The target is small ribosomal subunit protein bS6 from the Terrabacteria group.

Target sequence: MNKYEVMFIVRPDMEEAEIKKTADDMKKVLADNGAKFLEEKSLGQKELAYEINKFKTGYYYLFVVEAESKATKEFDRVARINESLLRHLVVKVED

Starting minibinder sequence: SNEMEDKLRTAASMVADAHDPRVVRVAELAAAGGASDEELERIIVRLPPIFRRIVRNILREKQ

The two are predicted to dock like this:
């Protein structure tokens, strides 16, 4: 078990319920692979550092989890093919 | 390392203010390898708390 910080940005051009469902689906990827959630934050809509796919804003999410590496590898795989995600970042927390 | 620098640049691209210069400066100093932990920490403490934590974790991540 390792501790990870997981951050991602959801595209803004969907209904609020669909944006939440996208974030929940990404949470489910981690949960289905044995992740334990220590923190979950919806940071809200923010301006992007630069345009991504013609979008100027996005919805930011931050999870902190305890998990095996297989959970974060599956998250990374799914995030790469999810067209509703603009960016994602997985960082291992070292003590 | 190249992975640490890539993660720091990704973190910088995700900051709401276009390439927050403080995160970019941490990435540059870490890549150069000459900055002490104290020098990096002085910049890091000025970041928004969420990004401060993320940047610290990237710097401490083992490859």
């Amino acid at each position: 078990m390792n501790k990870y910080e997981v951050m991602f940005i959801v595209r803004p051009d969907m209904e609020e319920a669909e944006i939440k469902k996208t974030a929940d689906d990404m949470k489910k990827v981690l949960a289905d692979n044995g992740a334990k959630f220590l923190e979950e934050k919806s940071l809200g809509q923010k301006e992007l550092a630069y345009e991504i796919n013609k979008f100027k804003t996005g919805y930011y999410y931050l999870f902190v989890v305890e998990a095996e590496s297989k959970a974060t590898k599956e998250f990374d795989r799914v995030a790469r093919i999810n067209e509703s995600l603009l960016r994602h970042l997985v960082v291992k927390v070292e003590d | 390392s190249n992975e640490m620098e890539d993660k720091l640049r990704t973190a910088a691209s995700m900051v709401a203010d276009a390439h927050d210069p403080r995160v970019v400066r941490v990435a540059e100093l870490a890549a150069a390898g000459g900055a002490s932990d104290e020098e990096l920490e002085r910049i890091i403490v000025r970041l928004p708390p969420i990004f401060r934590r993320i940047v610290r974790n990237i710097l401490r991540e083992k490859q």

All structures and effects on binding described here are computed predictions, not measurements.

The first mutant carries Asp17→Pro in helix 2 of the binder. The starting design has no reliable pose on the target, so Asp17 has no contacts to describe. The replacement makes predicted binding about the same. The mutant cannot be placed reliably either, and the starting design stays.

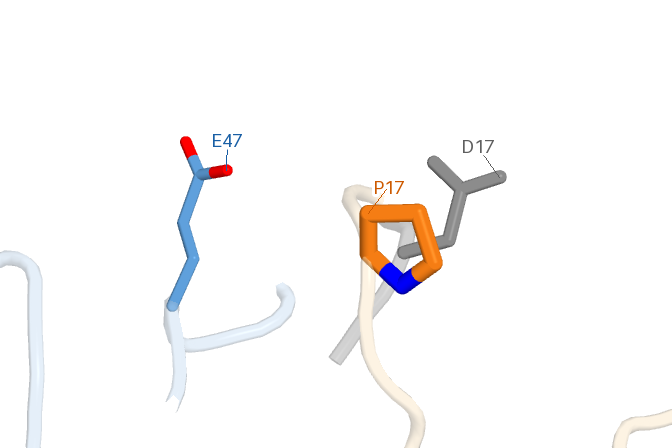
Asp17→Pro near target Glu47, with the old side chain in gray, the new one in orange and the target in blue. Here and below, any dashes link polar atoms that lie close in one sampled model; the text counts only contacts that most of the models share.

Asn57→Met changes helix 4 of the starting binder, where the partners of Asn57 are likewise uncertain. The predicted effect on binding is negative. With no trustworthy pose for either design, contacts cannot explain why.

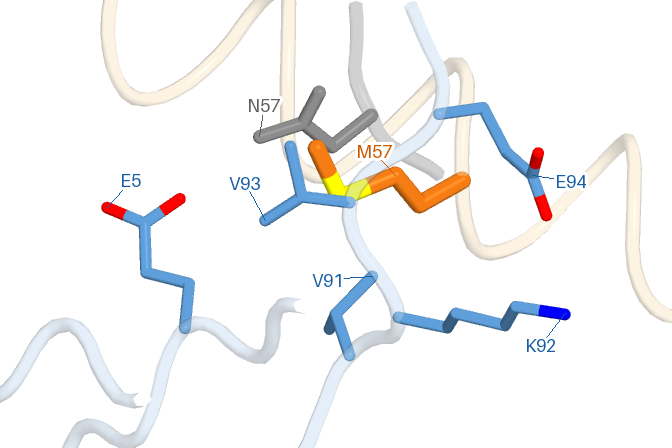
Asn57→Met with target Glu5 and Val91 through Glu94.

Arg22→Leu removes a positive charge from helix 2 of the same binder, again with no known contacts. According to the prediction, this mutant binds far better than the starting design, and it becomes the best design so far. Leu22 has no consistent contact with the target, so the gain is probably indirect, perhaps through a steadier helix or fold.

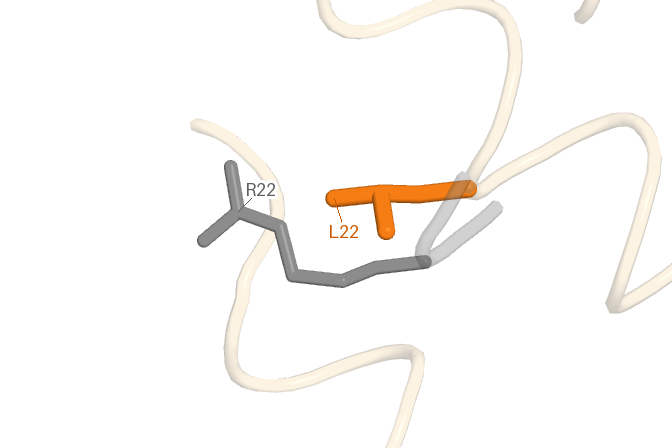
Arg22→Leu, with no target residue close enough to be drawn.

Lys7→Arg alters a helix 1 residue that, in the Leu22 design, rests against target Leu89 and hydrogen-bonds to the backbone of target Val90. When it is introduced, predicted binding is greatly weakened. The binder loses its defined pose. Both residues are positive, so the broad, flat end of arginine may simply not fit where the lysine amine does.

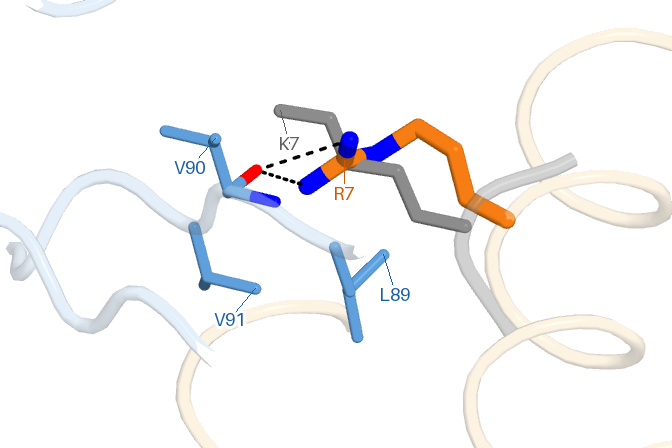
Lys7→Arg beside target Leu89, Val90 and Val91.

Asp17→Pro is now made in the Leu22 design, where binder Asp17 lies near another negative charge, target Glu47. After the replacement, the binder is expected to bind much more tightly, and Pro17 is carried forward. The proline nestles against target Glu47, Leu48 and Ala49. Binder Ser13 gains a backbone hydrogen bond with target Ala49, while binder Ala16 loses contact with target Lys46. Trading charge repulsion for a compact ring probably helps, a benefit that appears only once Leu22 is present.

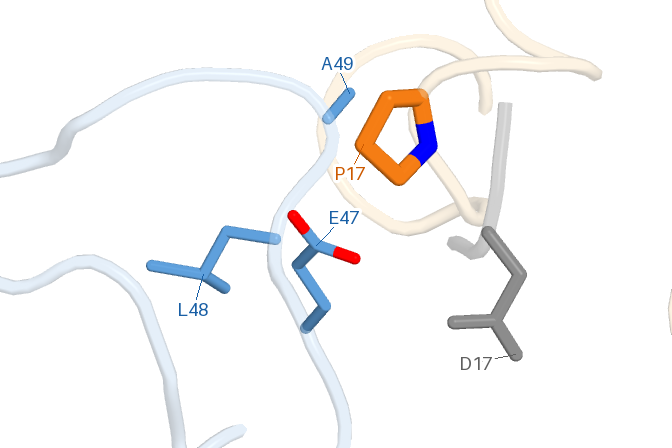
Asp17→Pro with target Glu47, Leu48 and Ala49, the old binder overlaid on the new pose.

Thr10→Ser takes a methyl group from a helix 1 residue that leans on target Leu89. Against the target, this mutant is predicted to perform far worse than the best design so far. Ser10 only grazes target His88 and Leu89. Binder Ser13 also loses its backbone bond to target Ala49, and binder Lys62 its packing against target Glu94. The methyl probably helps seat the helix on the target's strand.

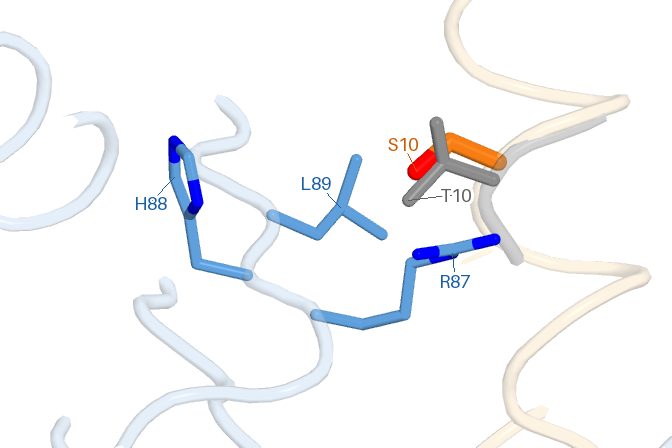
Thr10→Ser next to target Arg87, His88 and Leu89.

Met14→Phe changes a helix 1 residue that sits among target Met7, Ile9, Arg87 and Leu89, its backbone hydrogen-bonded to target Tyr60. The replacement makes predicted binding weaker. Phe14 keeps those contacts and adds target Phe8 and His88, but binder Ser13 loses its hydrogen bonds to target Ala49 and Arg87. The rigid ring may displace its neighbor where flexible methionine adapts, so touching more residues need not mean a better fit.

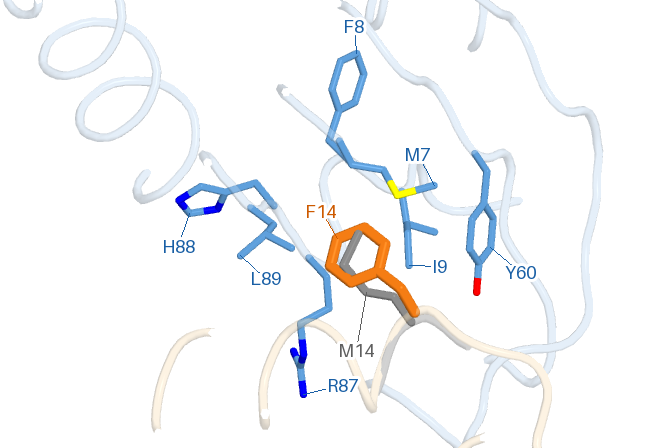
Met14→Phe among target Met7, Phe8, Ile9, Tyr60 and Arg87 through Leu89.

Pro17→Trp replaces the binder proline that lies against target Glu47, Leu48 and Ala49. The computed effect on binding is strongly negative. No dependable pose remains. Being uncharged is apparently not enough here: tryptophan may be too bulky for this stretch of the target, and it lacks proline's restraint on the backbone.

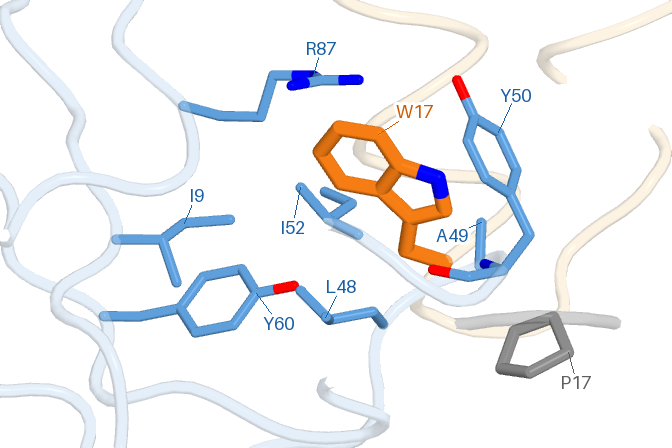
Pro17→Trp overlaid on the earlier design's pose, with target residues including Leu48, Ala49, Tyr50 and Ile52.

Glu61→Ser shortens a binder loop residue that lies along target Lys92 and hydrogen-bonds to its backbone. According to the prediction, this mutant binds worse than the best design so far. Ser61 makes only faint contact with target Lys92 and Glu94, and binder Lys62 no longer rests on that glutamate. Serine can form hydrogen bonds but is probably too short to make this one.

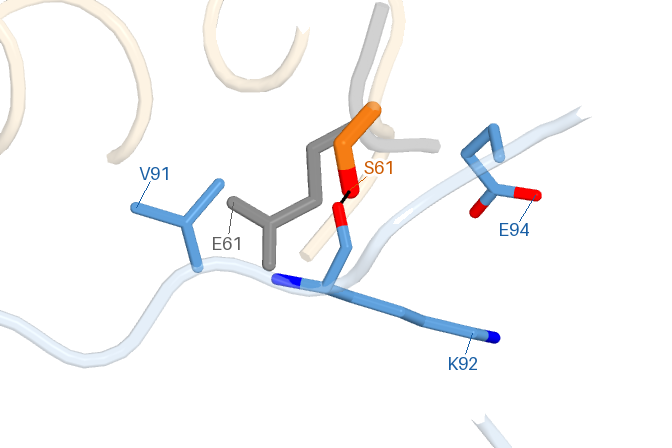
Glu61→Ser near target Val91, Lys92 and Glu94.

Ile58→Lys puts a charge at a helix 4 position that contacts target Val91. When it is introduced into the best design so far, modelled binding is sharply weakened. The binder can no longer be placed with confidence. Valine offers a charged amine nothing to pair with, so this spot likely needs a hydrophobic partner.

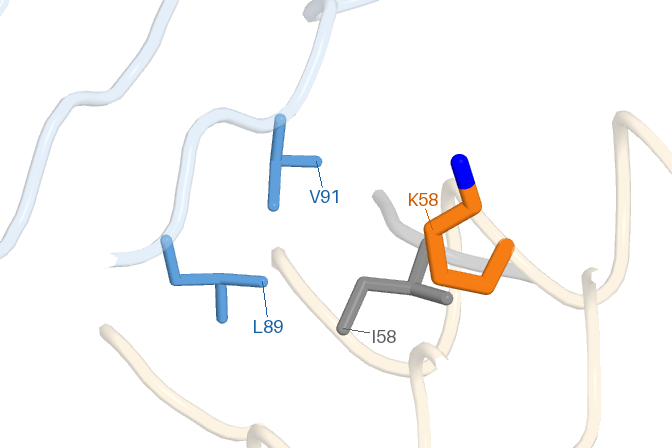
Ile58→Lys with target Leu89 and Val91.

Phe51→Ile removes a helix 4 aromatic ring that sits against target Met7. After the replacement, the binder is expected to bind more loosely. Ile51 hardly reaches that methionine. Binder Met14 picks up target Phe8 and His88, while binder Ser13 loses its backbone bond to target Ala49. Isoleucine is still hydrophobic but seems too small to fill the ring's place.

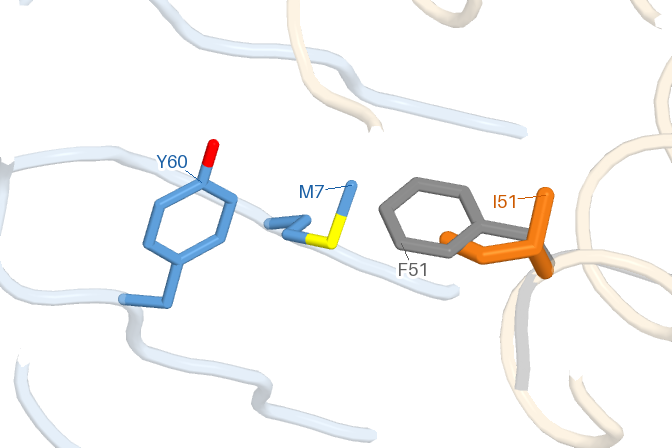
Phe51→Ile beside target Met7 and Tyr60.

Lys7→Arg is next made with Pro17 present, the binder lysine still touching target Leu89 and bonding to the target's Val90 backbone. Against the target, this mutant is predicted to perform far worse than the best design so far. The pose again becomes uncertain, which suggests that lysine's shape matters in both backgrounds.

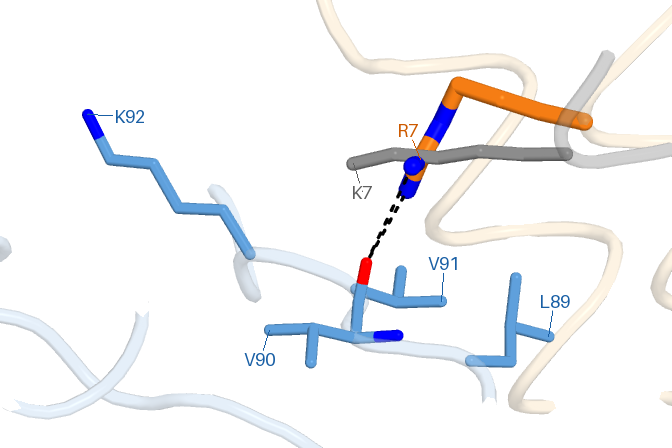
Lys7→Arg alongside target Leu89 through Lys92.

Glu61→Phe puts an aromatic ring in place of the binder glutamate that bonds to the backbone of target Lys92. The replacement makes predicted binding much weaker. Phe61 finds no lasting contact, binder Lys62 loses both its hydrogen bond and its packing with target Glu94, and binder Ser13 loses its bond to target Ala49. Taken with the serine mutant, this suggests that the position needs both reach and a hydrogen-bonding tip.

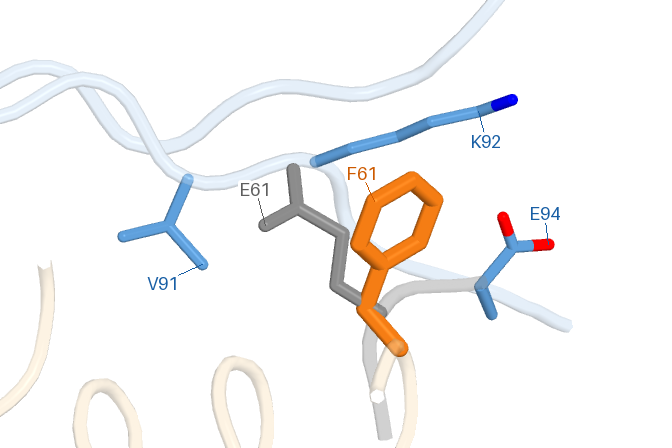
Glu61→Phe near target Val91, Lys92 and Glu94.

Ala12→Ile enlarges a helix 1 residue that just brushes target Ala49. The predicted effect on binding is strongly negative. Ile12 gains no real contact, though binder Met14 now reaches target Phe8. Binder Val15 loses its backbone hydrogen bond with target Ala49, and binder Pro17 comes away from target Glu47 and Leu48. The branched side chain may distort the segment that meets this target loop.

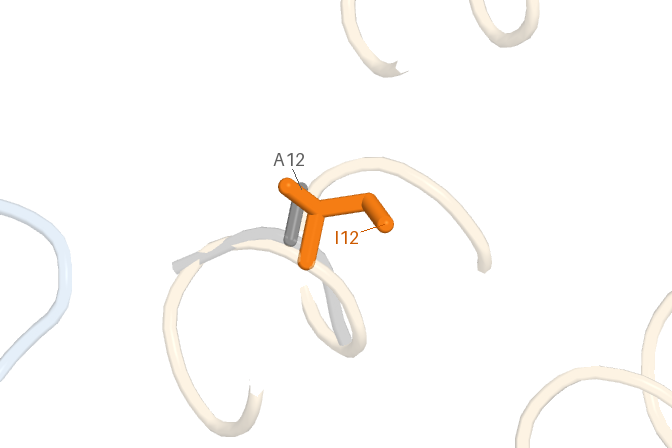
Ala12→Ile, with no target residue near enough to be shown.

Asn57→Arg changes a helix 4 residue that hydrogen-bonds to target Glu5 and touches target Val93. According to the prediction, this mutant binds far worse than the best design so far. It has no reliable pose, despite the opposite charge on offer. Since methionine also fares poorly here in the starting design, a short polar side chain may fit better than a long one.

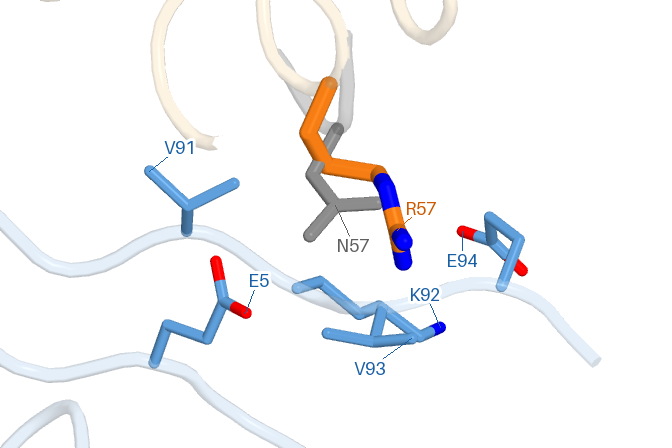
Asn57→Arg with target Glu5 and Val91 through Glu94.

Ser13→Asn alters a helix 1 residue that touches target Tyr50, hydrogen-bonds to target Arg87 and pairs backbones with target Ala49. When it is introduced, predicted binding is weakened. Asn13 keeps the tyrosine contact but neither hydrogen bond, probably because the larger amide cannot match the geometry of serine's hydroxyl.

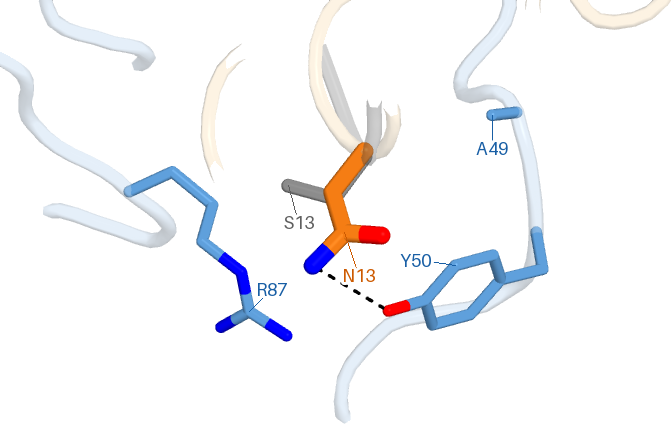
Ser13→Asn among target Ala49, Tyr50 and Arg87.

Ala11→Leu enlarges a helix 1 residue in marginal contact with target Leu89. After the replacement, the binder is expected to bind much as before, and Ala11 stays. Leu11 does settle against the target leucine, but the contact seems to add little, perhaps because binder Lys7, Thr10 and Met14 already cover it.

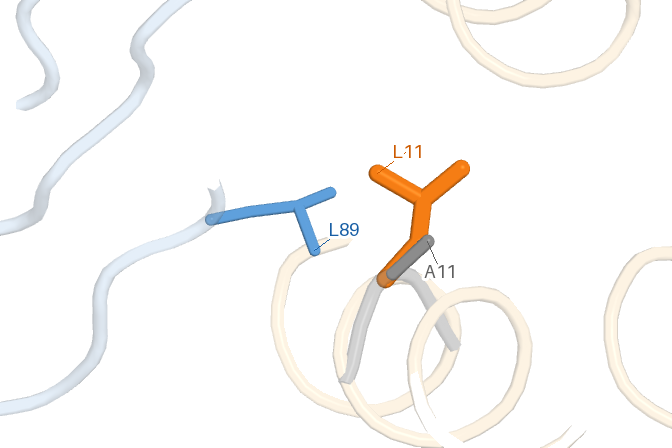
Ala11→Leu beside target Leu89.

Asp20→Tyr replaces a helix 2 residue that rests on target Ala49. Against the target, this mutant is predicted to perform better than the best design so far, and Tyr20 is carried forward. The tyrosine keeps that contact and also reaches target Tyr50. Broader packing on the loop probably outweighs the accompanying loss of the backbone bond between binder Ser13 and target Ala49.

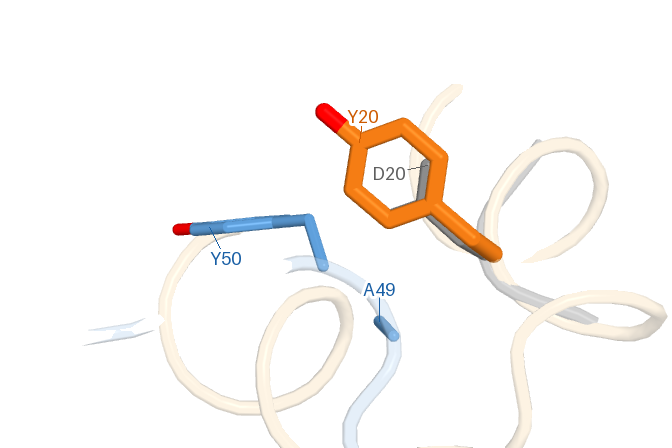
Asp20→Tyr next to target Ala49 and Tyr50.

Ile54→Val trims a helix 4 residue that lies against target Met7. The replacement makes essentially no difference to predicted binding, so Ile54 stays. Val54 only skims target Glu5, Met7 and Leu89. The lighter contact may be tolerated because binder Met14 and Phe51 also cover the target methionine.

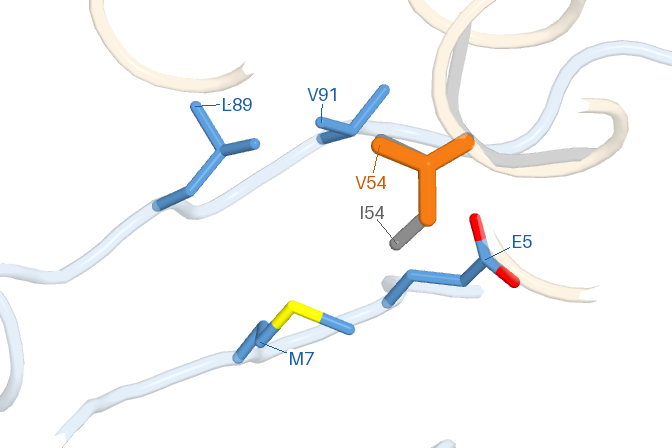
Ile54→Val with target Glu5, Met7, Leu89 and Val91.

The best design overall combines Arg22→Leu, Asp17→Pro and Asp20→Tyr. It is predicted to bind far better than the starting design, with a confidently modelled interface.

Final sequence: SNEMEDKLRTAASMVAPAHYPLVVRVAELAAAGGASDEELERIIVRLPPIFRRIVRNILREKQ

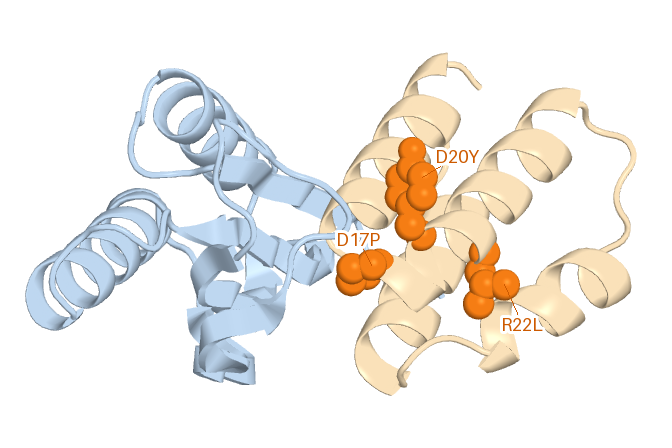
The final complex, with the target in pale blue, the binder in pale orange and the changed side chains Pro17, Tyr20 and Leu22 as orange spheres.

The predictions favor a binder that covers the hydrophobic face of the target's strands. On the binder, flexible Met14 and aromatic Phe51 meet target Met7, Thr10 meets target Leu89, and Ile58 meets target Val91. Binder Ile50 touches target Leu43, though no mutant tests it. Binder positions 11 and 54 tolerate the hydrophobic replacements tried.

Around that face, the predictions favor polar side chains of matching length: binder Lys7 and Glu61 for the target backbone at Val90 and Lys92, Ser13 for target Arg87, and Asn57 for target Glu5. Binder Arg53 forms salt bridges with target Glu5 and Glu39, and binder Lys62 holds target Glu94, both untested. Along target Glu47 to Tyr50, the preferred binder has a small Ala12, a backbone hydrogen bond from Val15, a compact Pro17 and an aromatic Tyr20, with Leu22 apparently helping indirectly.

The predictions argue against a negative charge near target Glu47, added bulk at binder positions 12, 13, 14 and 17, and smaller side chains at 10 and 51. They also disfavor long side chains at binder position 57, lysine at 58, loss of the hydrogen bond at 61, and even the conservative change to arginine at 7.